# Designing a minibinder against a winged helix regulator

How can a small protein cover an oily patch while accommodating the charges around it? This site on a winged helix family transcriptional regulator from Chloroflexota sets proline, isoleucine and leucine among aromatic rings, aspartates and arginines.

Target sequence: MSSDDTSGLKISNVTIDREGRQVYCCGQPVELTWLQFNLLVYLCDNANRVCFYDELLEHAWHYDPDPGDWPIVRLAISRLRKSFQDCLNCKGVSLQIRTVRQIGYSVQISKSSQTGNM

Starting binder, 77 residues: QNYSRPVRALLTRYDKDGILKEKKKPVIARQYIDENGNKRLGDVLDLDLPISEHDEEDPNVAFAEDEDGDMYVIRAQ

Folding the sequences together gives this model.
Amino acid sequence: MSSDDTSGLKISNVTIDREGRQVYCCGQPVELTWLQFNLLVYLCDNANRVCFYDELLEHAWHYDPDPGDWPIVRLAISRLRKSFQDCLNCKGVSLQIRTVRQIGYSVQISKSSQTGNM
Amino acid sequence: QNYSRPVRALLTRYDKDGILKEKKKPVIARQYIDENGNKRLGDVLDLDLPISEHDEEDPNVAFAEDEDGDMYVIRAQ
């Protein structure tokens, strides 16, 4: 069973176009850097579980993991959250990045299955 | 009045796209106590690099950004 939707992924009011590397929230483009896009896609592909710092460094930055680089992950997450700030005003919150202190981050998909609506 | 003292720190520099440019370069930074009693990093003395923000999780870490968009992580030792 193919549960991964890899084309035109839609998470409530956020749409990710993987081929075009474009992100939309309520139809409005969200400007992301190359790094922010990679980080977002990885978190969304692994939603509802904690992505560890070293995991994020390896898969989004393509670094060999080093705890000395953990602060750059925190900075990147902060800036990623900021990029979605204006989007949240259109229909409320649909994309939530949760901090798990000293461990990593998780995207919580807090709403509907494919048949649901939020 | 703020008390500040020099501390040894490590500086790591990334470009605006997150590409590592310099890792764990030894530097001297100032450390001071803010109005809430928390230790904070101030300027990096060797580079005259002003701190733009502090890490919320690790009080020994601060960030700076230069005019080219390079991002600096400074960690007190």
């Amino acid at each position: 069973m193919s549960s991964d939707d890899t084309s035109g992924l839609k998470i409530s009011n956020v749409t990710i176009d993987r081929e075009g590397r474009q992100v939309y929230c309520c139809g409005q483009p969200v400007e992301l850097t190359w790094l922010q896009f990679n980080l977002l896609v990885y978190l969304c592909d692994n939603a509802n579980r904690v992505c560890f710092y070293d995991e994020l460094l390896e898969h989004a930055w393509h670094y060999d993991p080093d705890p000395g680089d953990w602060p750059i992950v925190r900075l990147a997450i902060s800036r990623l959250r900021k990029s979605f700030q204006d989007c949240l005003n259109c229909k409320g919150v649909s994309l939530q990045i949760r901090t798990v202190r000293q461990i990593g981050y998780s995207v919580q998909i807090s709403k509907s299955s494919q048949t649901g609506n939020m | 009045q703020n008390y500040s003292r020099p501390v040894r720190a490590l500086l790591t520099r990334y470009d605006k796209d997150g590409i590592l440019k310099e890792k764990k370069k030894p530097v001297i930074a100032r450390q001071y106590i803010d109005e809430n009693g928390n230790k904070r990093l101030g300027d990096v003395l060797d580079l005259d690099l002003p701190i733009s923000e502090h890490d919320e999780e690790d009080p020994n870490v601060a960030f700076a950004e230069d005019e080219d968009g390079d991002m600096y992580v400074i960690r007190a030792q």

All structures here, and all gains, losses and ties, are computed rather than measured.

Initially, binder V61, F63, M71 and V73 cover target P71 and L75, while binder Y14 meets target D69 and I72. Binder K23 and K24 pair with target D66, binder D55 and E57 with target R74, and binder E65 with target R79. Each design is made from, and compared with, the best design so far.

## K to S at position 23

Is this mutation neutral for binding?

Result: Yes, it is predicted to be about neutral. Serine gives up this strand position's salt bridge to target D66, while binder D17 and R75 gain contacts with target W34 and G68. The bridge may be dispensable, or those gains may offset it. The starting design stays.

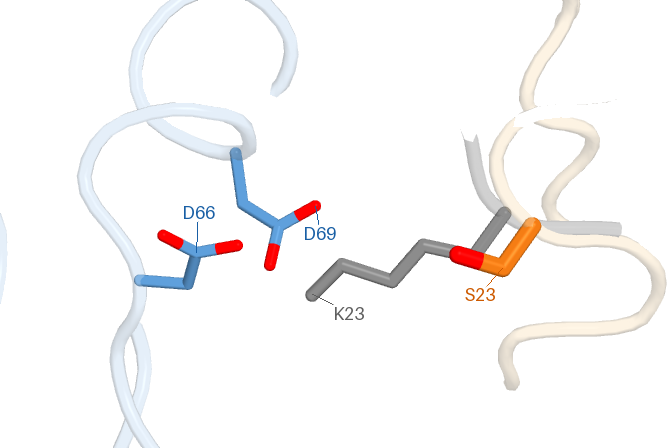
K to S at position 23 near target D66 and D69, with the old side chain gray, the new orange and target residues blue. Throughout, dashed lines are the polar contacts of just the one model drawn; the discussion ignores those that don't recur across predictions.

## G to E at position 18, E to V at 56, E to I at 57

Should these mutations enhance or reduce affinity?

Result: They are expected to reduce it greatly. No reliable bound arrangement emerges. Isoleucine cannot keep binder E57's salt bridge to target R74, a plausible cost, though the three loop changes cannot be separated.

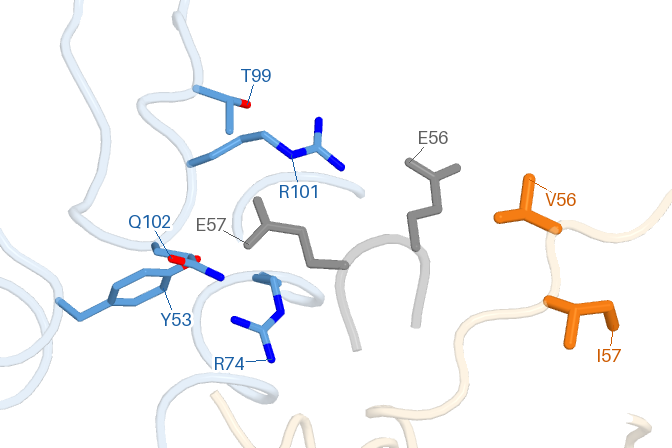
E to I at position 57 and E to V at 56, overlaid on the earlier pose near target R74 and R101.

## Y to W at position 14

Stronger binder, weaker binder, or no change?

Result: Stronger, by prediction. On the first strand, tyrosine hydrogen-bonds to target D69 and touches I72; tryptophan lies against target W61, D69 and I72. Its broader ring probably covers this partly hydrophobic surface better. The mutation is carried forward.

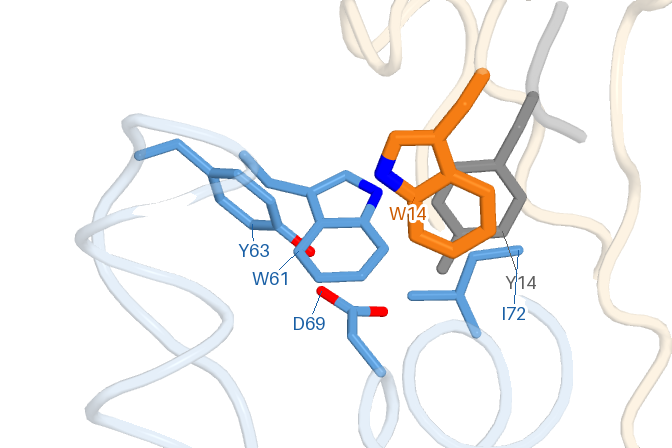
Y to W at position 14, with target W61, Y63, D69 and I72.

## P to T at position 26, K to I at 39, G to Q at 69

Is this combination neutral?

Result: No, it is predicted to be beneficial. Binder positions 26 and 39 make no lasting target contact before or after, and the new Q69 only grazes target T33. The contacts do not explain the gain. All three are kept.

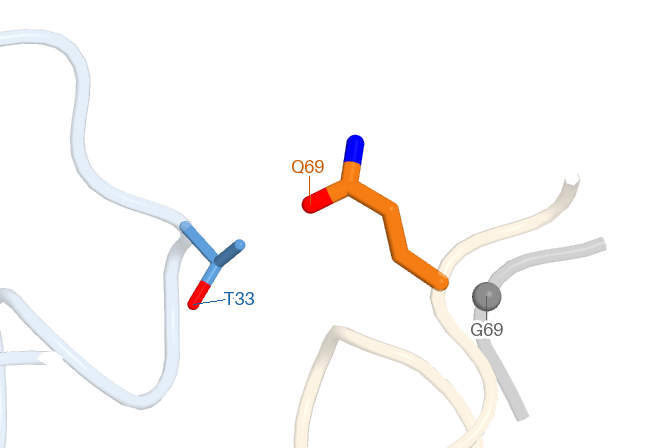
G to Q at position 69, beside target T33.

## K to L at position 24

Is leucine here expected to raise or lower affinity?

Result: It is expected to lower it sharply. This strand lysine forms a salt bridge with target D66, which leucine cannot do, and the complex becomes uncertain. An oily group may be poorly suited beside that acid.

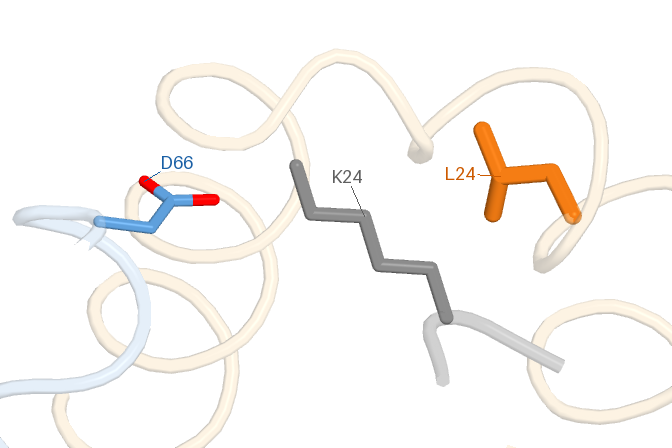
K to L at position 24, overlaid on the earlier pose near target D66.

## E to N at position 53, E to D at 65, V to T at 73

Does this design bind more strongly, more weakly, or the same?

Result: Far more weakly in the prediction, with no dependable placement. Both glutamates pair with target R79 beforehand, and the valine covers target P71 and I72. Lost charge, shorter reach or a hydroxyl on the oily patch could each contribute.

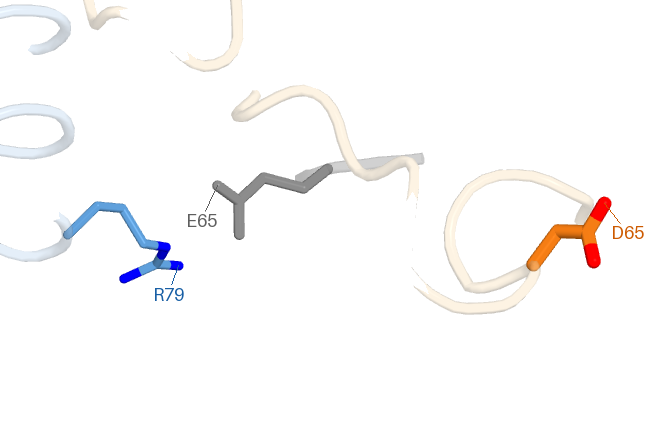
E to D at position 65, overlaid on the earlier pose near target R79.

## W to V at position 14, G to L at 18, D to W at 55

Do these mutations leave binding unchanged?

Result: No, they are predicted to be very detrimental, leaving the pose unresolved. They remove the ring against target W61, D69 and I72, enlarge a loop glycine, and eliminate a salt bridge to target R74. No single cause is isolated.

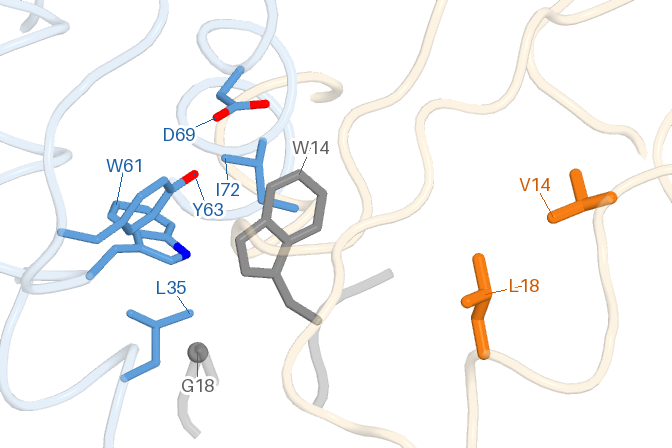
W to V at position 14 and G to L at 18, overlaid on the earlier pose near target L35, W61 and I72.

## K to D at position 23, R to T at 30, E to A at 53

Is this set likely to enhance or reduce affinity?

Result: It is expected to enhance it. Binder position 23 loses salt bridges to target D66 and D69, position 53 loses one to target R79, and position 30 remains out of contact. Binder K24 also loses its bridge, and W14 its packing against target W61 and D69.

In exchange, binder K16 meets target T33, while binder E57 and Q69 hydrogen-bond to target Q102 and R79. The interface may settle into a better fit overall. All three mutations join the best design so far.

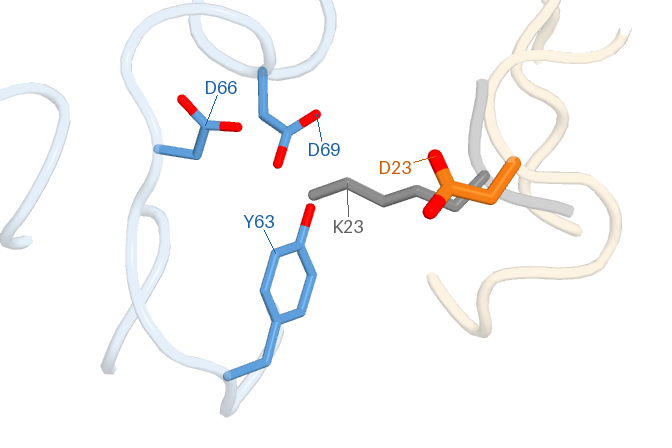
K to D at position 23, with target Y63, D66 and D69.

## Y to P at position 3, W to Y at 14, Q to G at 69

Which bin fits: stronger, weaker, or unchanged?

Result: Weaker, as modelled. Tyrosine still touches target I72 but trades tryptophan's hydrogen bond to target Y63 for packing there and a bond to D69. Glycine keeps the backbone bond to target R79, and position 3 makes no steady contact. Binder M71 loses target L35, possibly part of the cost.

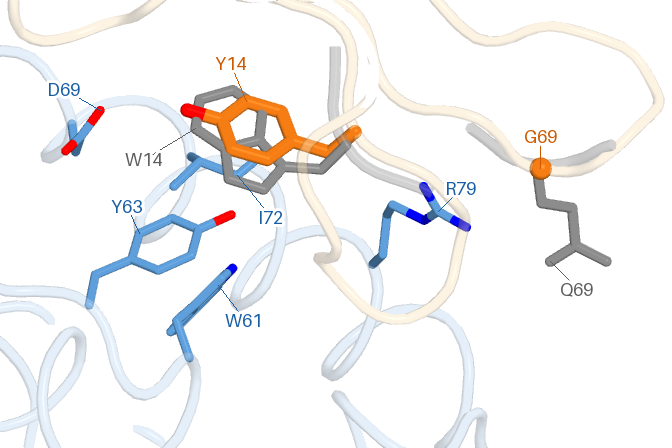
W to Y at position 14 and Q to G at 69, with target Y63, D69, I72 and R79.

## K to D at position 16, F to H at 63, R to E at 75

Is this trio neutral for binding?

Result: No, a large loss is predicted, without a trustworthy complex. Two charges reverse at residues that hydrogen-bond to target T33 and G68, and a more polar ring replaces the phenylalanine on target P71 and L75. Any could be responsible.

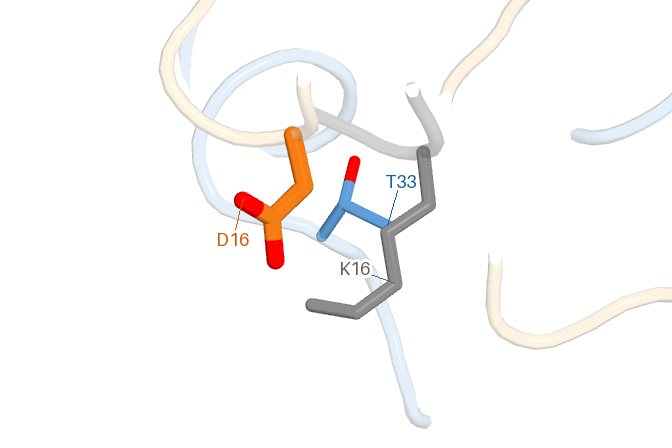
K to D at position 16, beside target T33.

## D to S at position 17, K to R at 24, F to Y at 63

Should affinity rise or fall?

Result: It is expected to fall steeply, and the binder's placement is unclear. Serine may not reproduce aspartate's hydrogen bond to the target W34 backbone, while tyrosine brings a hydroxyl toward target P71 and L75. Binder K24 only brushes target D66 beforehand.

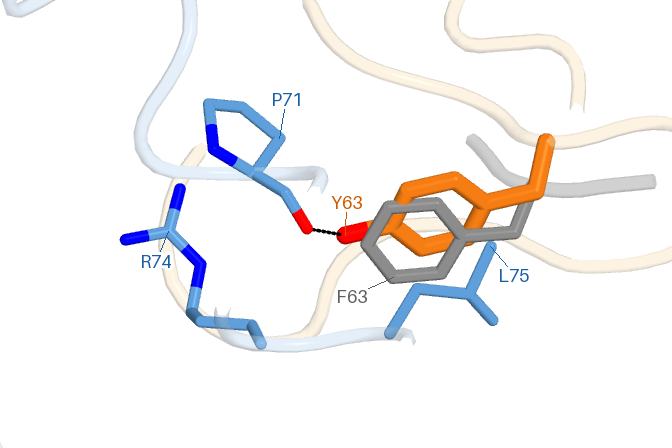
F to Y at position 63, with target P71, R74 and L75.

## E to W at position 65

Does tryptophan make a stronger binder, a weaker one, or neither?

Result: A much weaker one is predicted, with no settled pose. By now this strand glutamate scarcely contacts target R79. Tryptophan may be too bulky here, or a negative charge near the arginine may help even without a salt bridge.

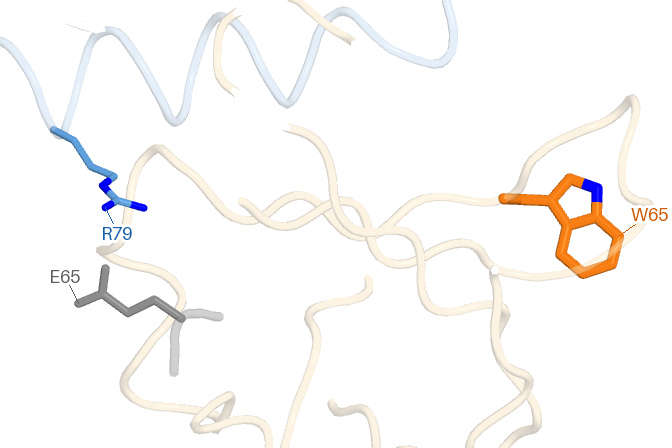
E to W at position 65, overlaid on the earlier pose near target R79.

## D to F at position 17, Q to W at 69, D to E at 70

Is binding indifferent to these mutations?

Result: No, computed binding is far worse, and no convincing complex forms. Phenylalanine cannot supply aspartate's hydrogen bond to target W34, and larger side chains at binder positions 69 and 70 may crowd target R79.

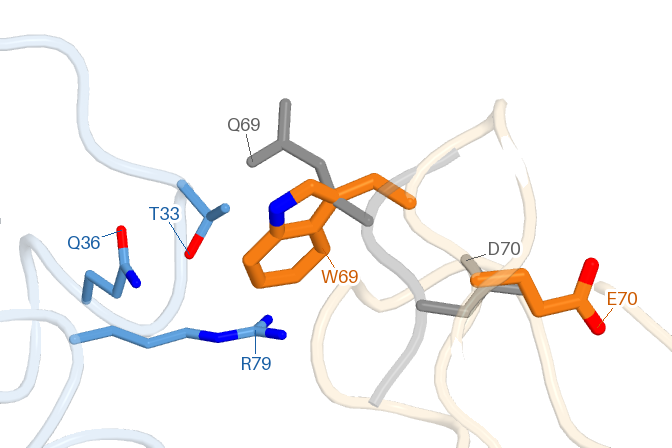
Q to W at position 69 and D to E at 70, with target T33, Q36 and R79.

## N to P at position 2

Is proline affinity-enhancing or affinity-reducing?

Result: It is expected to be neither. This loop near the binder's terminus has no persistent target contact with either residue, which probably explains the tolerance. The mutation is not kept.

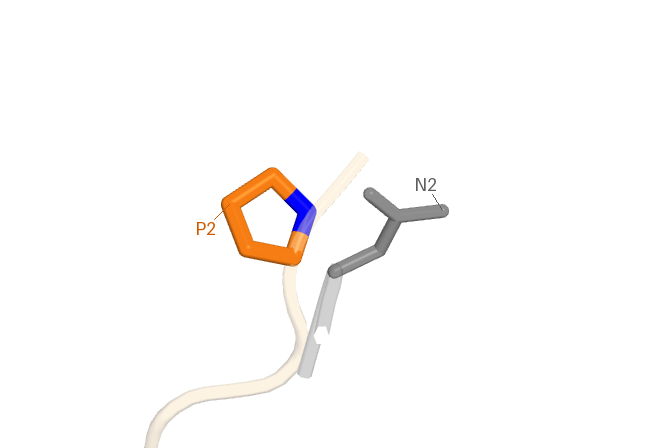
N to P at position 2, with no target residue close enough to draw.

## D to E at position 55, E to Q at 57, M to L at 71

Stronger, weaker, or no change?

Result: Much weaker by prediction, with no reliable docking. Both loop acids pair with target R74 beforehand; one now lengthens and the other loses its charge. Flexible methionine spans target L35, I72, L75 and R79, which branched leucine may not manage. Chemically similar replacements can together be costly.

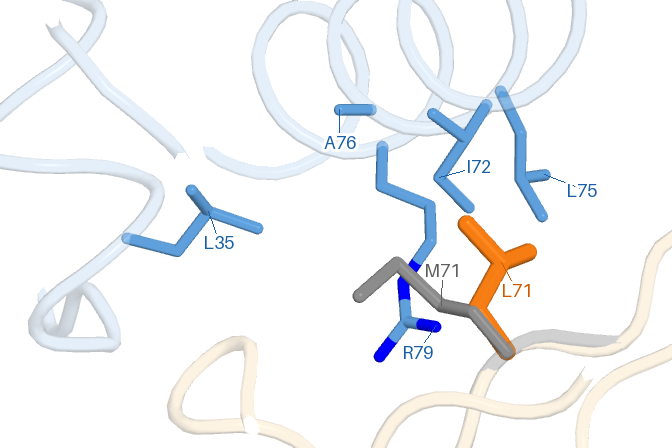
M to L at position 71, overlaid on the earlier pose near target L35, I72, L75 and R79.

## F to L at position 63, E to D at 65, D to E at 70

Are these mutations neutral together?

Result: No, they are predicted to be highly detrimental. Leucine keeps target P71 but loses L75, and binder K16 leaves target T33. Binder E70 makes no steady contact, while D65 gains a salt bridge to target R79. The added pairing apparently cannot repay the lost packing.

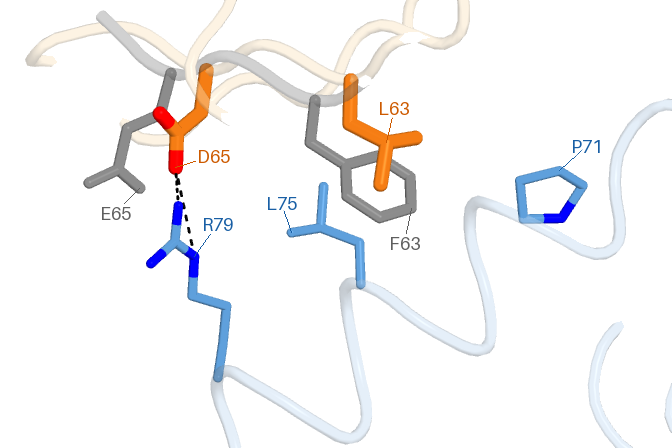
F to L at position 63 and E to D at 65, with target P71, L75 and R79.

## K to E at position 16

Should this charge reversal increase or decrease affinity?

Result: It is expected to decrease it. Glutamate retains both the backbone hydrogen bond and the packing with target T33, so local contacts do not explain the decline. Binder M71's separation from target L35 may contribute.

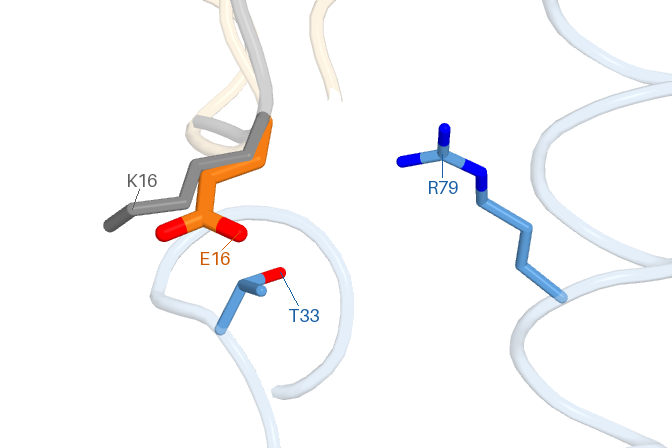
K to E at position 16, with target T33 and R79.

## W to Y at position 14, L to A at 47, Q to G at 69

Is this binder stronger, weaker, or equivalent?

Result: Weaker, as computed. Tyrosine rests on target Y63 and I72 without tryptophan's hydrogen bond. Glycine retains the backbone bond to target R79, and position 47 stays out of contact. Both designs reverting positions 14 and 69 lose binder M71's contact with target L35, implicating that pair without separating its members.

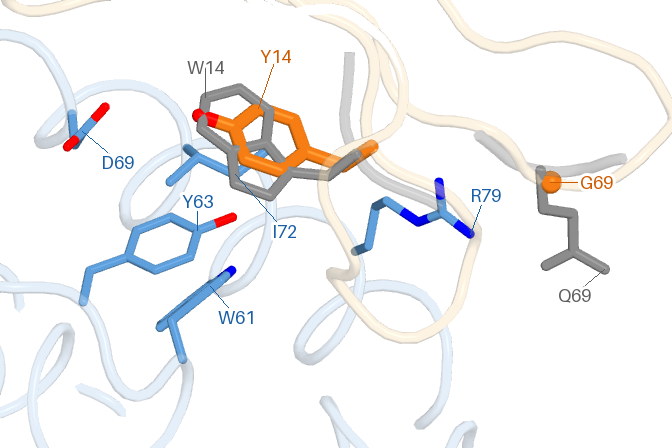
W to Y at position 14 and Q to G at 69, with target Y63, I72 and R79.

## D to I at position 17, F to I at 63, M to Q at 71

Is this a neutral set of changes?

Result: No, predicted binding suffers badly, and the pose is uncertain. The side chain that hydrogen-bonds to target W34 disappears, and two residues covering target L75 become smaller or more polar. Each is a plausible cause.

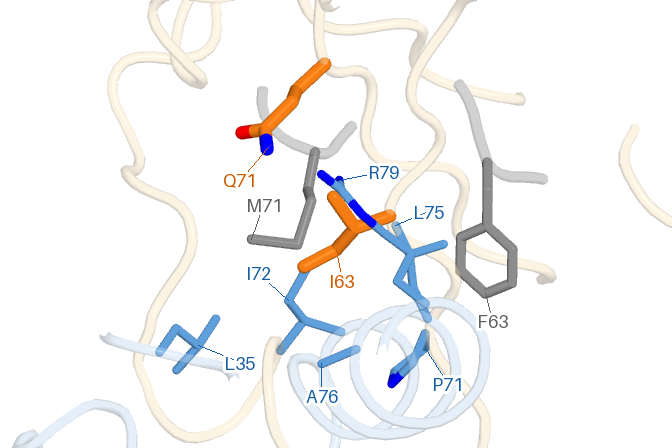
M to Q at position 71 and F to I at 63, overlaid on the earlier pose near target L35, P71, I72 and L75.

## The best design and what the target wants

The best design overall has this sequence: QNYSRPVRALLTRWDKDGILKEDKKTVIATQYIDENGNIRLGDVLDLDLPISAHDEEDPNVAFAEDEDQDMYVIRAQ

It carries W14, D23, T26, T30, I39, A53 and Q69. Its predicted binding is far better than the start's, and its interface is modelled with confidence.

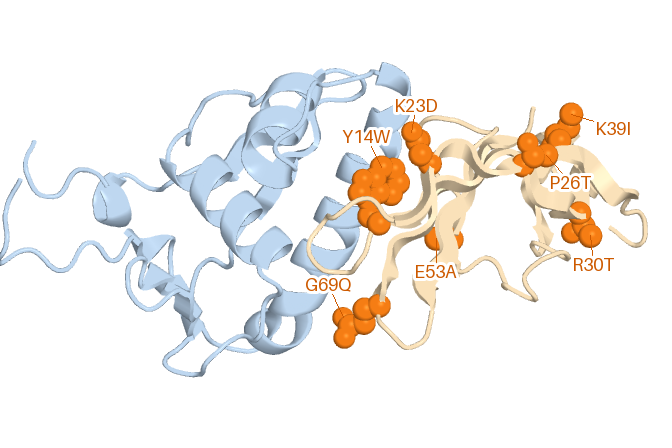
The final complex, with the target pale blue, the binder pale orange and side chains that differ from the start as orange spheres.

The predictions favor a hydrophobic strand surface, with binder V61, F63, M71 and V73 covering target P71, I72 and L75, and M71 also reaching target L35. Tryptophan is preferred at binder position 14, the only mutation that improves the prediction when made alone.

Around that center, they favor acidic binder D55 and E57 against target R74, lysine over glutamate at position 16 beside target T33, and hydrogen bonds from binder D17, R75 and the Q69 backbone to target W34, G68 and R79. Much of this evidence comes from combined mutations, so individual requirements remain inferences.

The predictions argue against leucine at binder position 24, tryptophan at 65 and, less directly, smaller or more polar residues at 63 and 71. Salt bridges alone are a poor guide: one design sheds several and improves, while another gains them, loses packing and fares far worse.